# Fitting a minibinder to a mixed surface on a sugar kinase

How do you bind a surface where a tryptophan and leucines lie beside charged side chains and exposed backbone? Nonpolar groups favor burial, while polar groups give up their water at a cost unless they find new partners. That is the problem posed by this site on 3-deoxy-D-manno-octulosonic acid kinase from a Xanthomonadales bacterium.

Here is the target: MSESLVKKSGTCWIIAKDELKDDVTAEWFDDKFWLNNGRLLGASSGRGSAWMVKSGNTKMMLRHYYRGGVPAKFNKDKYFWSSLDKTRSFKEFRLLQKLQQLELPTPQPVAAQSCKKGLFYQANILIEYIPNTQVFSQLLNTDSNIEIWNSIGKTIALFHQKGVYHADLNAHNILIENETNKIYLIDFDNCSIKNPKKSWQKANLKRLKRSIDKLTDESHQTENHKKWKSLKQSYFSALNVS

And here is our starting minibinder, 66 residues long: SDEEILRRAEEVMRSAGLSEEAIEKAKKALREGRFPQAAYIAQQGTSDEKAVQKFLRLVIELKRRR

Predicted complex (target, then binder):
Amino acid sequence: MSESLVKKSGTCWIIAKDELKDDVTAEWFDDKFWLNNGRLLGASSGRGSAWMVKSGNTKMMLRHYYRGGVPAKFNKDKYFWSSLDKTRSFKEFRLLQKLQQLELPTPQPVAAQSCKKGLFYQANILIEYIPNTQVFSQLLNTDSNIEIWNSIGKTIALFHQKGVYHADLNAHNILIENETNKIYLIDFDNCSIKNPKKSWQKANLKRLKRSIDKLTDESHQTENHKKWKSLKQSYFSALNVS
Amino acid sequence: SDEEILRRAEEVMRSAGLSEEAIEKAKKALREGRFPQAAYIAQQGTSDEKAVQKFLRLVIELKRRR
């Protein structure tokens, strides 16, 4: 098992995958650094807080962690510090490393940063950009191939077999690789590995269904309902294969 | 000022051919501090890469003043 090194830079700690541990600096977590070098390419979706950046031939997603709740009005991006390994970015980085070791289809973590100031911290993460993909939410009101839906069902089953609970499973967090239909799940903030259990697996699938229904236009509801049944059939067919 | 940066950002989007609907959505995102979302709206609304880069500079400038 490859061990990622943690290094301190001022008030920040940085963890990076071994291949890039000597290349990653604190500046990599600053969007202006990428902008000034002509390497800030924009954003990859309209939902997130992630920038797409480029180093050499490698594209990555730079994401700053924001609190989503009302009580965080002043400190939208500040979190209470308890320990380095409990910070959002270090947890997500280490979870993604584990998911990669389990051979699950997720982006590789590239690097993460947590910066402490007083009782609070701010955090950033750099994650592999997966090229030539479409977001499932963008396909819900199109004539999408039912095999994409079957592949999604199979992929979710693989995650559930390994005990991966995706706390925010929805149509925006599913990528489909063009031409191959390989499915990736993304955005593992606040996610965990648990003992496989039908109750949370069913709840996770219901969350995805609600997301699909919310995003589906009236004219596509009947067809997407049929495709959802096919997704579920593929999910259950795959779920008990070990 | 923030308002001056917002005016310049609107001008860039308009000359790049973004629809009025897209411009208003991007402006709302900027005022609410959702900076990558604003950039994404602009990216989807035009094929003018130079305009997108000009917009990104203004977005980051606005973000840093916050």
């Amino acid at each position: 098992m490859s061990e990622s090194l943690v290094k301190k830079s001022g008030t920040c700690w940085i963890i990076a995958k071994d291949e890039l541990k000597d290349d990653v600096t604190a500046e990599w977590f600053d969007d202006k650094f990428w902008l000034n070098n002509g390497r800030l390419l924009g954003a990859s979706s309209g939902r997130g807080s992630a920038w797409m950046v480029k180093s050499g031939n490698t594209k990555m997603m730079l994401r700053h962690y924001y609190r989503g709740g009302v009580p965080a009005k002043f400190n939208k991006d500040k979190y209470f510090w308890s320990s380095l390994d409990k910070t959002r970015s270090f947890k997500e980085f280490r979870l993604l490393q584990k998911l990669q070791q389990l051979e699950l289809p997720t982006p590789q973590p590239v690097a993460a940063q947590s910066c402490k100031k007083g009782l609070f911290y701010q955090a950033n993460i750099l994650i592999e950009y997966i090229p030539n993909t479409q977001v499932f939410s963008q396909l819900l009101n199109t004539d999408s191939n039912i095999e994409i839906w079957n592949s999604i069902g199979k992929t979710i089953a693989l995650f559930h077999q390994k005990g991966v609970y995706h706390a925010d499973l929805n149509a925006h967090n599913i990528l489909i690789e063009n031409e191959t239909n390989k499915i990736y799940l993304i955005d593992f903030d606040n996610c965990s590995i648990k003992n496989p259990k039908k109750s949370w697996q069913k709840a996770n699938l219901k969350r995805l269904k609600r997301s699909i229904d919310k995003l589906t236009d009236e004219s596509h509801q009947t067809e997407n309902h049929k495709k959802w049944k096919s997704l579920k059939q593929s999910y259950f067919s795959a779920l008990n294969v070990s | 000022s923030d308002e001056e940066i917002l005016r310049r950002a609107e001008e860039v989007m308009r000359s790049a051919g973004l629809s009025e609907e897209a411009i208003e959505k991007a402006k709302k995102a900027l005022r609410e501090g959702r900076f990558p979302q604003a950039a994404y709206i602009a990216q989807q609304g035009t094929s003018d890469e130079k305009a997108v880069q000009k917009f990104l500079r203004l977005v980051i400038e606005l973000k840093r003043r916050r």

All the structures and binding outcomes are computational estimates, and none has been measured.

In the starting model, the binder's third helix lies along the target's strands and loop from Gly42 to Trp51. Its fourth helix also reaches Trp51 and extends over the target's Asp30, Asp31, Lys32 and Leu35. Every mutation is in the binder, and each mutant is made from, and compared with, the best design so far, which I call the incumbent.

## The acidic edge and the strands

We begin in the fourth helix with Lys63→Asn, which is predicted to destabilize the complex. Lysine rests against the target's Asp31 and forms a salt bridge with it. Asparagine offers Asp31 a hydrogen bond instead, and the binder's Ile60 loses contact with the target's Leu40. A short, neutral amide is probably a poorer partner for this carboxylate than a long, positive side chain, so we keep lysine.

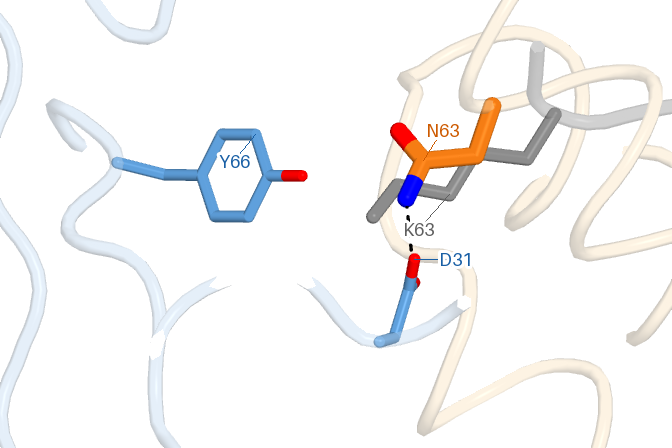
Lys63→Asn beside the target's Asp31 and Tyr66, with the old side chain in gray, the new one in orange and target residues in blue. These views use one predicted model apiece and draw its polar contacts as dashes; the description keeps to bonds found in a majority of the models.

In the third helix, Tyr40→His ranks about level with the incumbent. Tyrosine lies along the target's Ala43 through Gly46 and hydrogen-bonds to its Gln138. The smaller histidine gives up Gly46 and Gln138 but bonds to the Ala43 backbone. Meanwhile, the binder's Gln43 trades contact with the target's Gly42 for a hydrogen bond to the Leu41 backbone, and the binder's Leu56 comes away from the target's Trp51. These changes may simply cancel, and tyrosine stays.

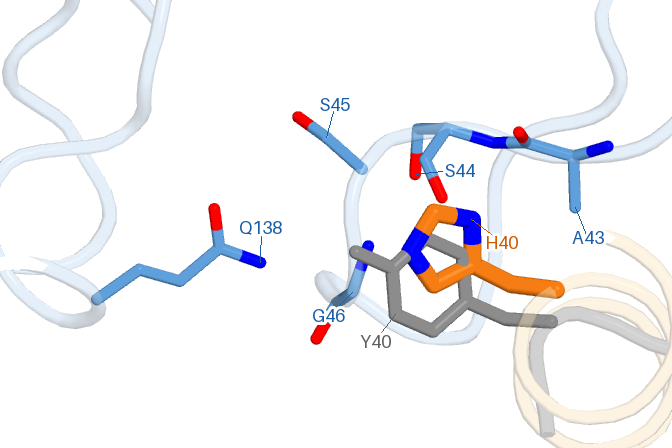
Tyr40→His with the target's Ala43, Ser44, Ser45, Gly46 and Gln138.

A turn earlier in that helix, Pro36→Asn makes no appreciable predicted difference. Proline sits against the target's Ser49, Ala50 and Trp51. Asparagine still meets Ser49 and Trp51 and hydrogen-bonds to the Ala50 backbone, while the binder's Lys63 loses its packing against the target's Asp31. The new bond perhaps only repays the cost of taking an amide out of water. We retain proline.

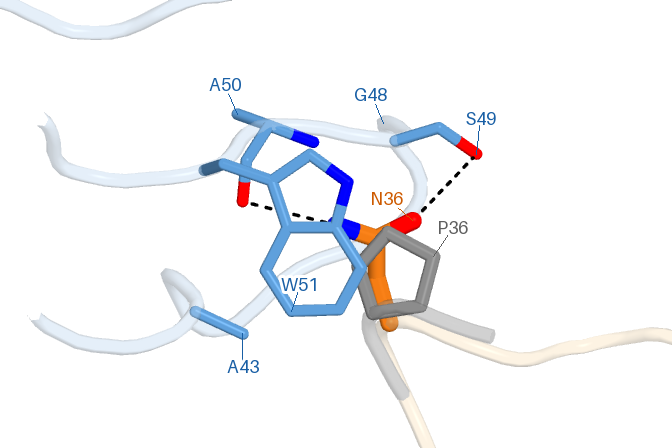
Pro36→Asn with the target's Ser49, Ala50, Trp51 and nearby residues.

## Where the second and third helices meet

Glu32→Leu, in the binder's second helix, gives a predicted loss. Either side chain only grazes the target's Lys76, although elsewhere the salt bridge between the binder's Arg64 and the target's Asp30 disappears. The local contacts do not explain the result, and glutamate remains.

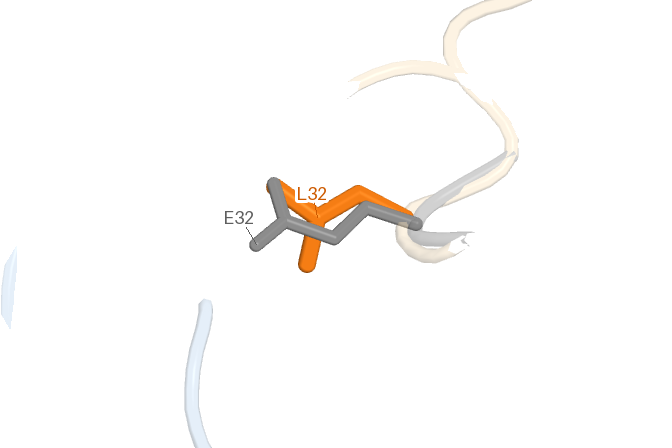
Glu32→Leu, with the old binder laid onto the new pose and no target residue close enough to be drawn.

For Gln37→Ile, in the third helix, the predicted effect is negative. Glutamine brushes the target's Gly46 and Gly48, whereas isoleucine finds no consistent partner. A flexible polar side chain may suit the edge of this loop better than a branched hydrocarbon, but such faint contacts are thin evidence. The mutation is dropped.

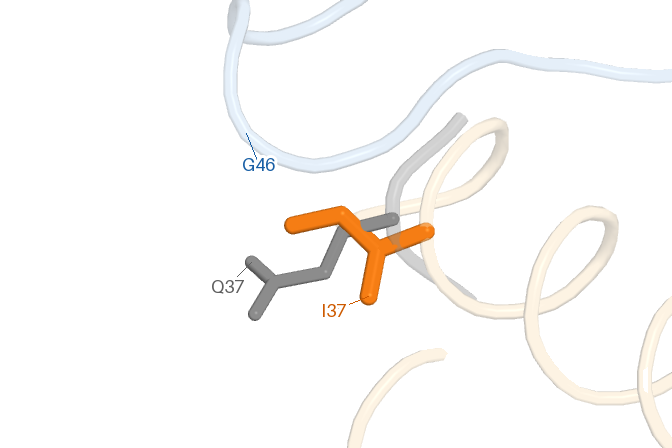
Gln37→Ile near the target's Gly46.

At the start of the same helix, Phe35→His ranks worse. Both rings make only glancing contact with the target's Trp51, so the interface offers little explanation. Possibly the smaller, more polar ring supports the binder's own structure less well. Our incumbent is still the starting design.

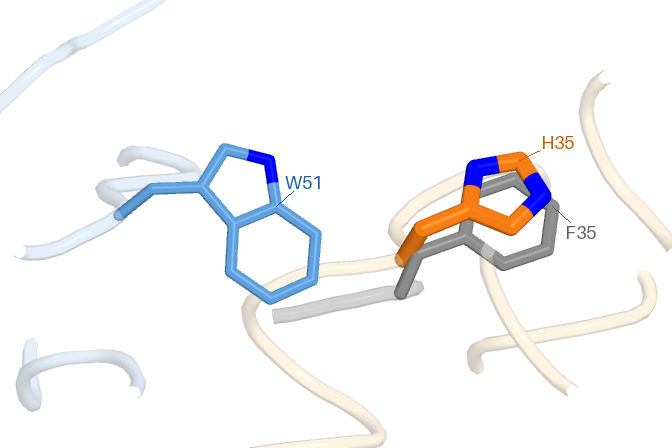
Phe35→His near the target's Trp51.

## Facing the target's helix

Near the end of the fourth helix, Arg64→Tyr is predicted to stabilize the complex. Arginine forms a salt bridge with the target's Asp30, but it also lies against the target's Lys32, bringing positive charges together. Tyrosine keeps the contact with Lys32 and hydrogen-bonds to both Asp30 and Asp31. I infer that a neutral ring with a hydroxyl suits this mixed patch because it engages the acids without repelling the lysine. This mutant becomes the incumbent.

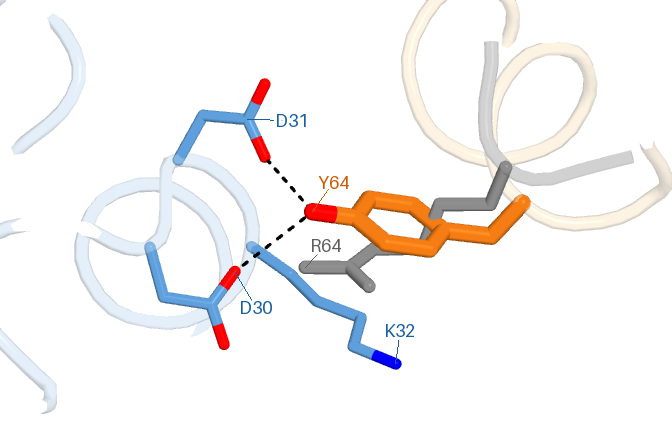
Arg64→Tyr with the target's Asp30, Asp31 and Lys32.

With Tyr64 in place, Arg57→Val, two turns back along the helix, leaves the ranking essentially unchanged. Both residues lean on the target's Leu35. That suggests arginine contributes through its hydrocarbon stem, a job that valine can also do. Arginine stays.

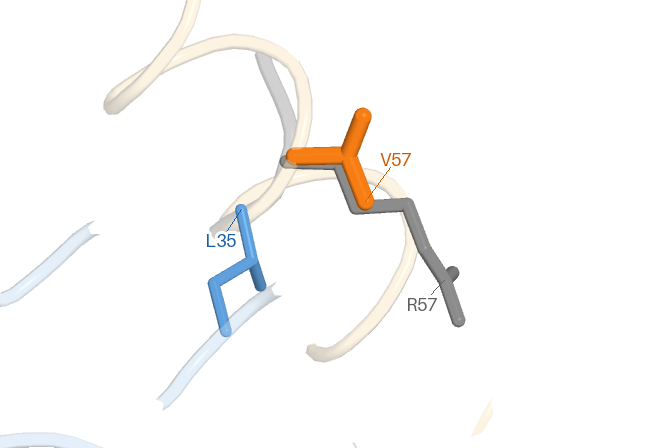
Arg57→Val beside the target's Leu35.

## Along the third helix

Phe35→Tyr is predicted to be roughly neutral. Like phenylalanine, tyrosine only skims the target's Trp51. It preserves the six-membered aromatic ring that histidine lacks, and its hydroxyl seems to be tolerated without adding anything. We keep phenylalanine.

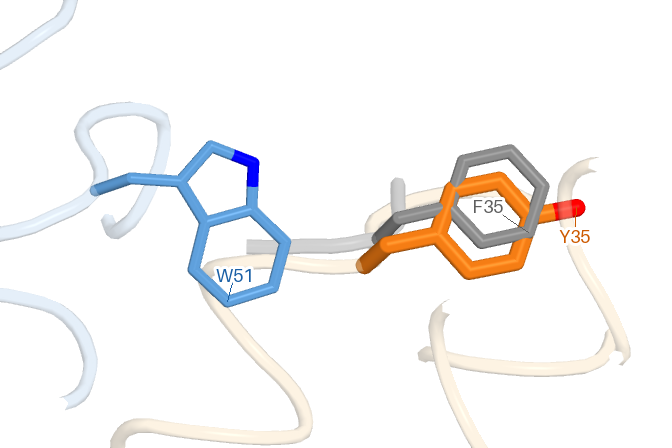
Phe35→Tyr near the target's Trp51.

Tyr40→Leu brings neither a clear predicted gain nor a loss. In the incumbent, tyrosine covers the target's Ala43, Ser44 and Ser45. Leucine keeps the serines and exchanges Ala43 for Gly48, whose backbone now hydrogen-bonds to that of the binder's Gln37. Since histidine also ranks level here, this stretch of small target residues appears to accept quite different shapes. The incumbent is unchanged.

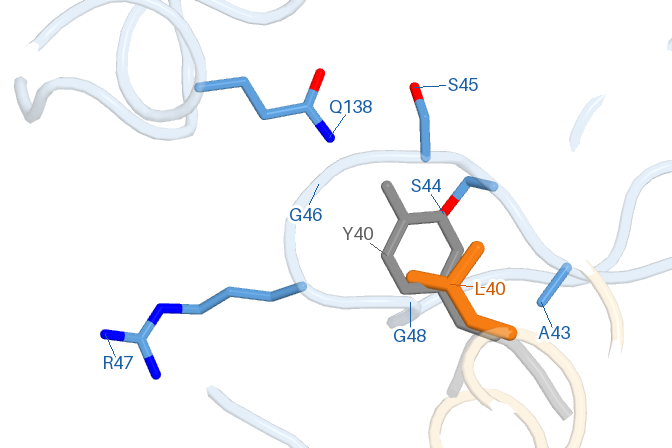
Tyr40→Leu with the target's Ala43 through Gly48 and Gln138.

With Phe35→Leu, the predicted effect is strongly negative. Leucine actually makes fuller contact with the target's Trp51 than phenylalanine does. However, the binder's Gln53 loses its hydrogen bond to the backbone of the target's Leu40, and the binder's Leu56 parts from the target's Gly42. Taken with histidine and tyrosine, this suggests that a large aromatic ring here helps position the binder's helices, so a closer local contact can come at a wider cost. Phenylalanine remains.

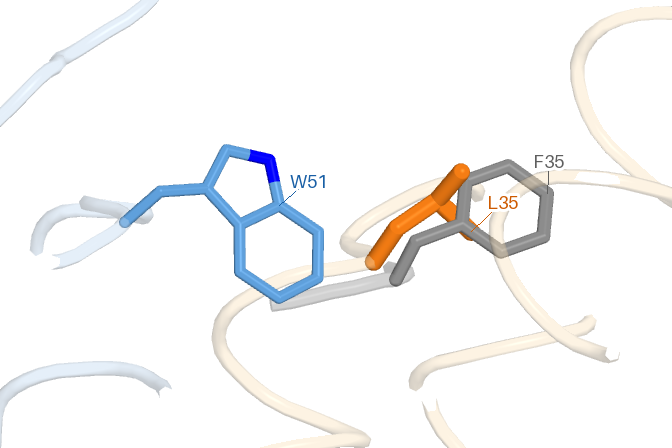
Phe35→Leu near the target's Trp51.

## The leucine and tryptophan patch

Back in the fourth helix, Arg57→Phe ranks alongside the incumbent. The ring rests on the target's Leu35, just as arginine and valine do. Some nonpolar surface seems sufficient here, with little preference for size or charge, and we carry arginine forward.

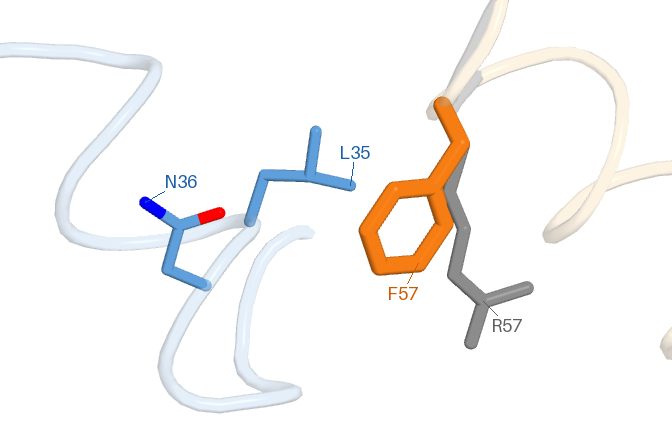
Arg57→Phe with the target's Leu35 and Asn36.

One turn along, Ile60→Arg produces a large predicted loss. Isoleucine nestles among the target's Asp31, Lys32, Leu35, Leu40 and Trp51. Of these, arginine retains only Leu35, while adding a hydrogen bond to the target's Asn36. The binder's Leu56 also loses the target's Gly42 and Trp51. The likely reason is that a long, charged side chain cannot fill this largely nonpolar space, and a hydrogen bond is poor compensation. Isoleucine stays.

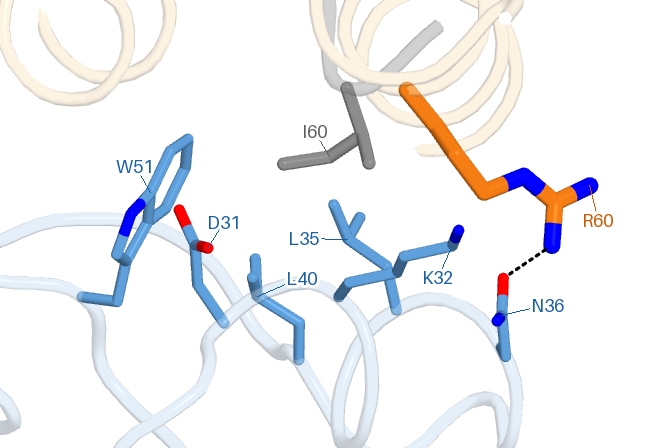
Ile60→Arg among the target's Asp31, Lys32, Leu35, Asn36, Leu40 and Trp51.

Leu56→Met, on the same face of the helix, yields a predicted gain. Methionine touches the same target residues as leucine, namely Leu40, Gly42 and Trp51, and the binder's Val59 regains a contact with Trp51 seen in the starting model. The unbranched, flexible chain may mold itself to this surface and let its neighbor settle closer. This mutant takes over as the incumbent.

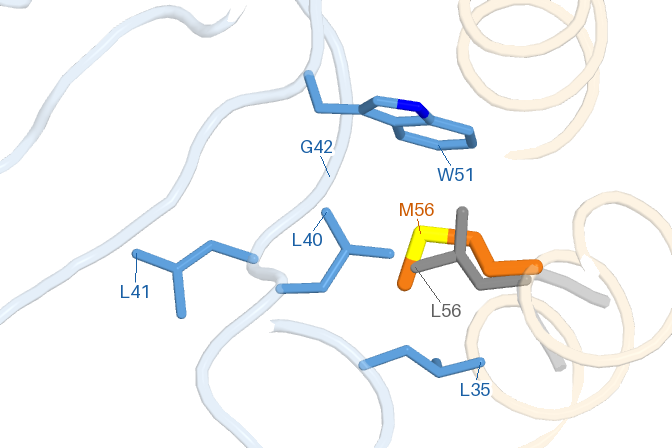
Leu56→Met with the target's Leu35, Leu40, Leu41, Gly42 and Trp51.

At that same position, Met56→Ser is predicted to destabilize the complex greatly. Methionine's packing against the target's Leu40, Gly42 and Trp51 gives way to marginal contact with its Leu35 and Trp51. Serine is presumably too short and too polar to cover a patch that both leucine and methionine reach, so we keep methionine.

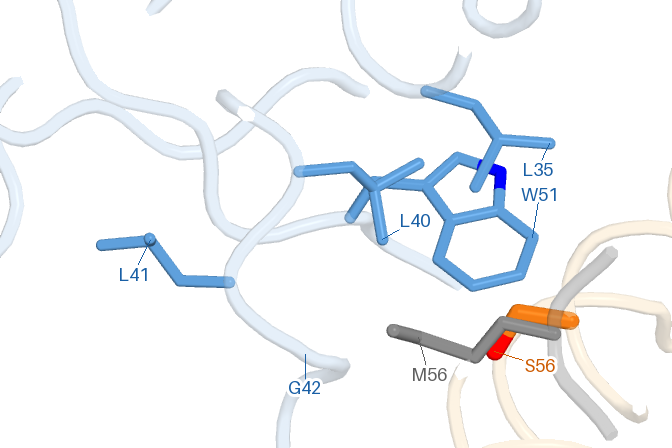
Met56→Ser with the target's Leu35, Leu40, Leu41, Gly42 and Trp51.

## The whole interface

The best design overall carries Arg64→Tyr and Leu56→Met, and it ranks far better than the start, with a confidently predicted interface.

Its sequence is: SDEEILRRAEEVMRSAGLSEEAIEKAKKALREGRFPQAAYIAQQGTSDEKAVQKFMRLVIELKYRR

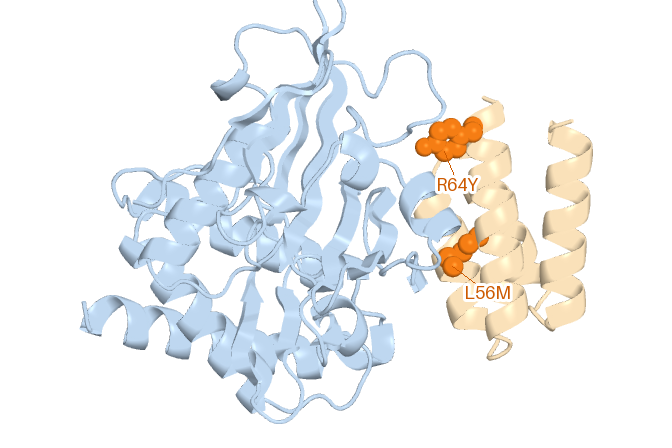
The final complex, with the target in pale blue, the binder in pale orange and the side chains changed by Leu56→Met and Arg64→Tyr as orange spheres.

So what does this target want? The predictions favor a nonpolar center, with the binder's Met56 and Ile60 covering the patch formed by the target's Leu35, Leu40 and Trp51. The binder's Pro36, Ala39 and Val59 also gather around that tryptophan. At the charged edge, they favor a positive side chain at binder position 63 for the target's Asp31, and a neutral, hydrogen-bonding tyrosine at 64, where the target's acids adjoin its Lys32.

Binder position 35 does best with phenylalanine or tyrosine despite scarcely meeting the target, while positions 36, 40 and 57 tolerate the alternatives tried. The predictions argue against arginine at 60, a small polar residue at 56, leucine or histidine at 35, and swapping the binder's peripheral Glu32 or Gln37 for a branched hydrocarbon.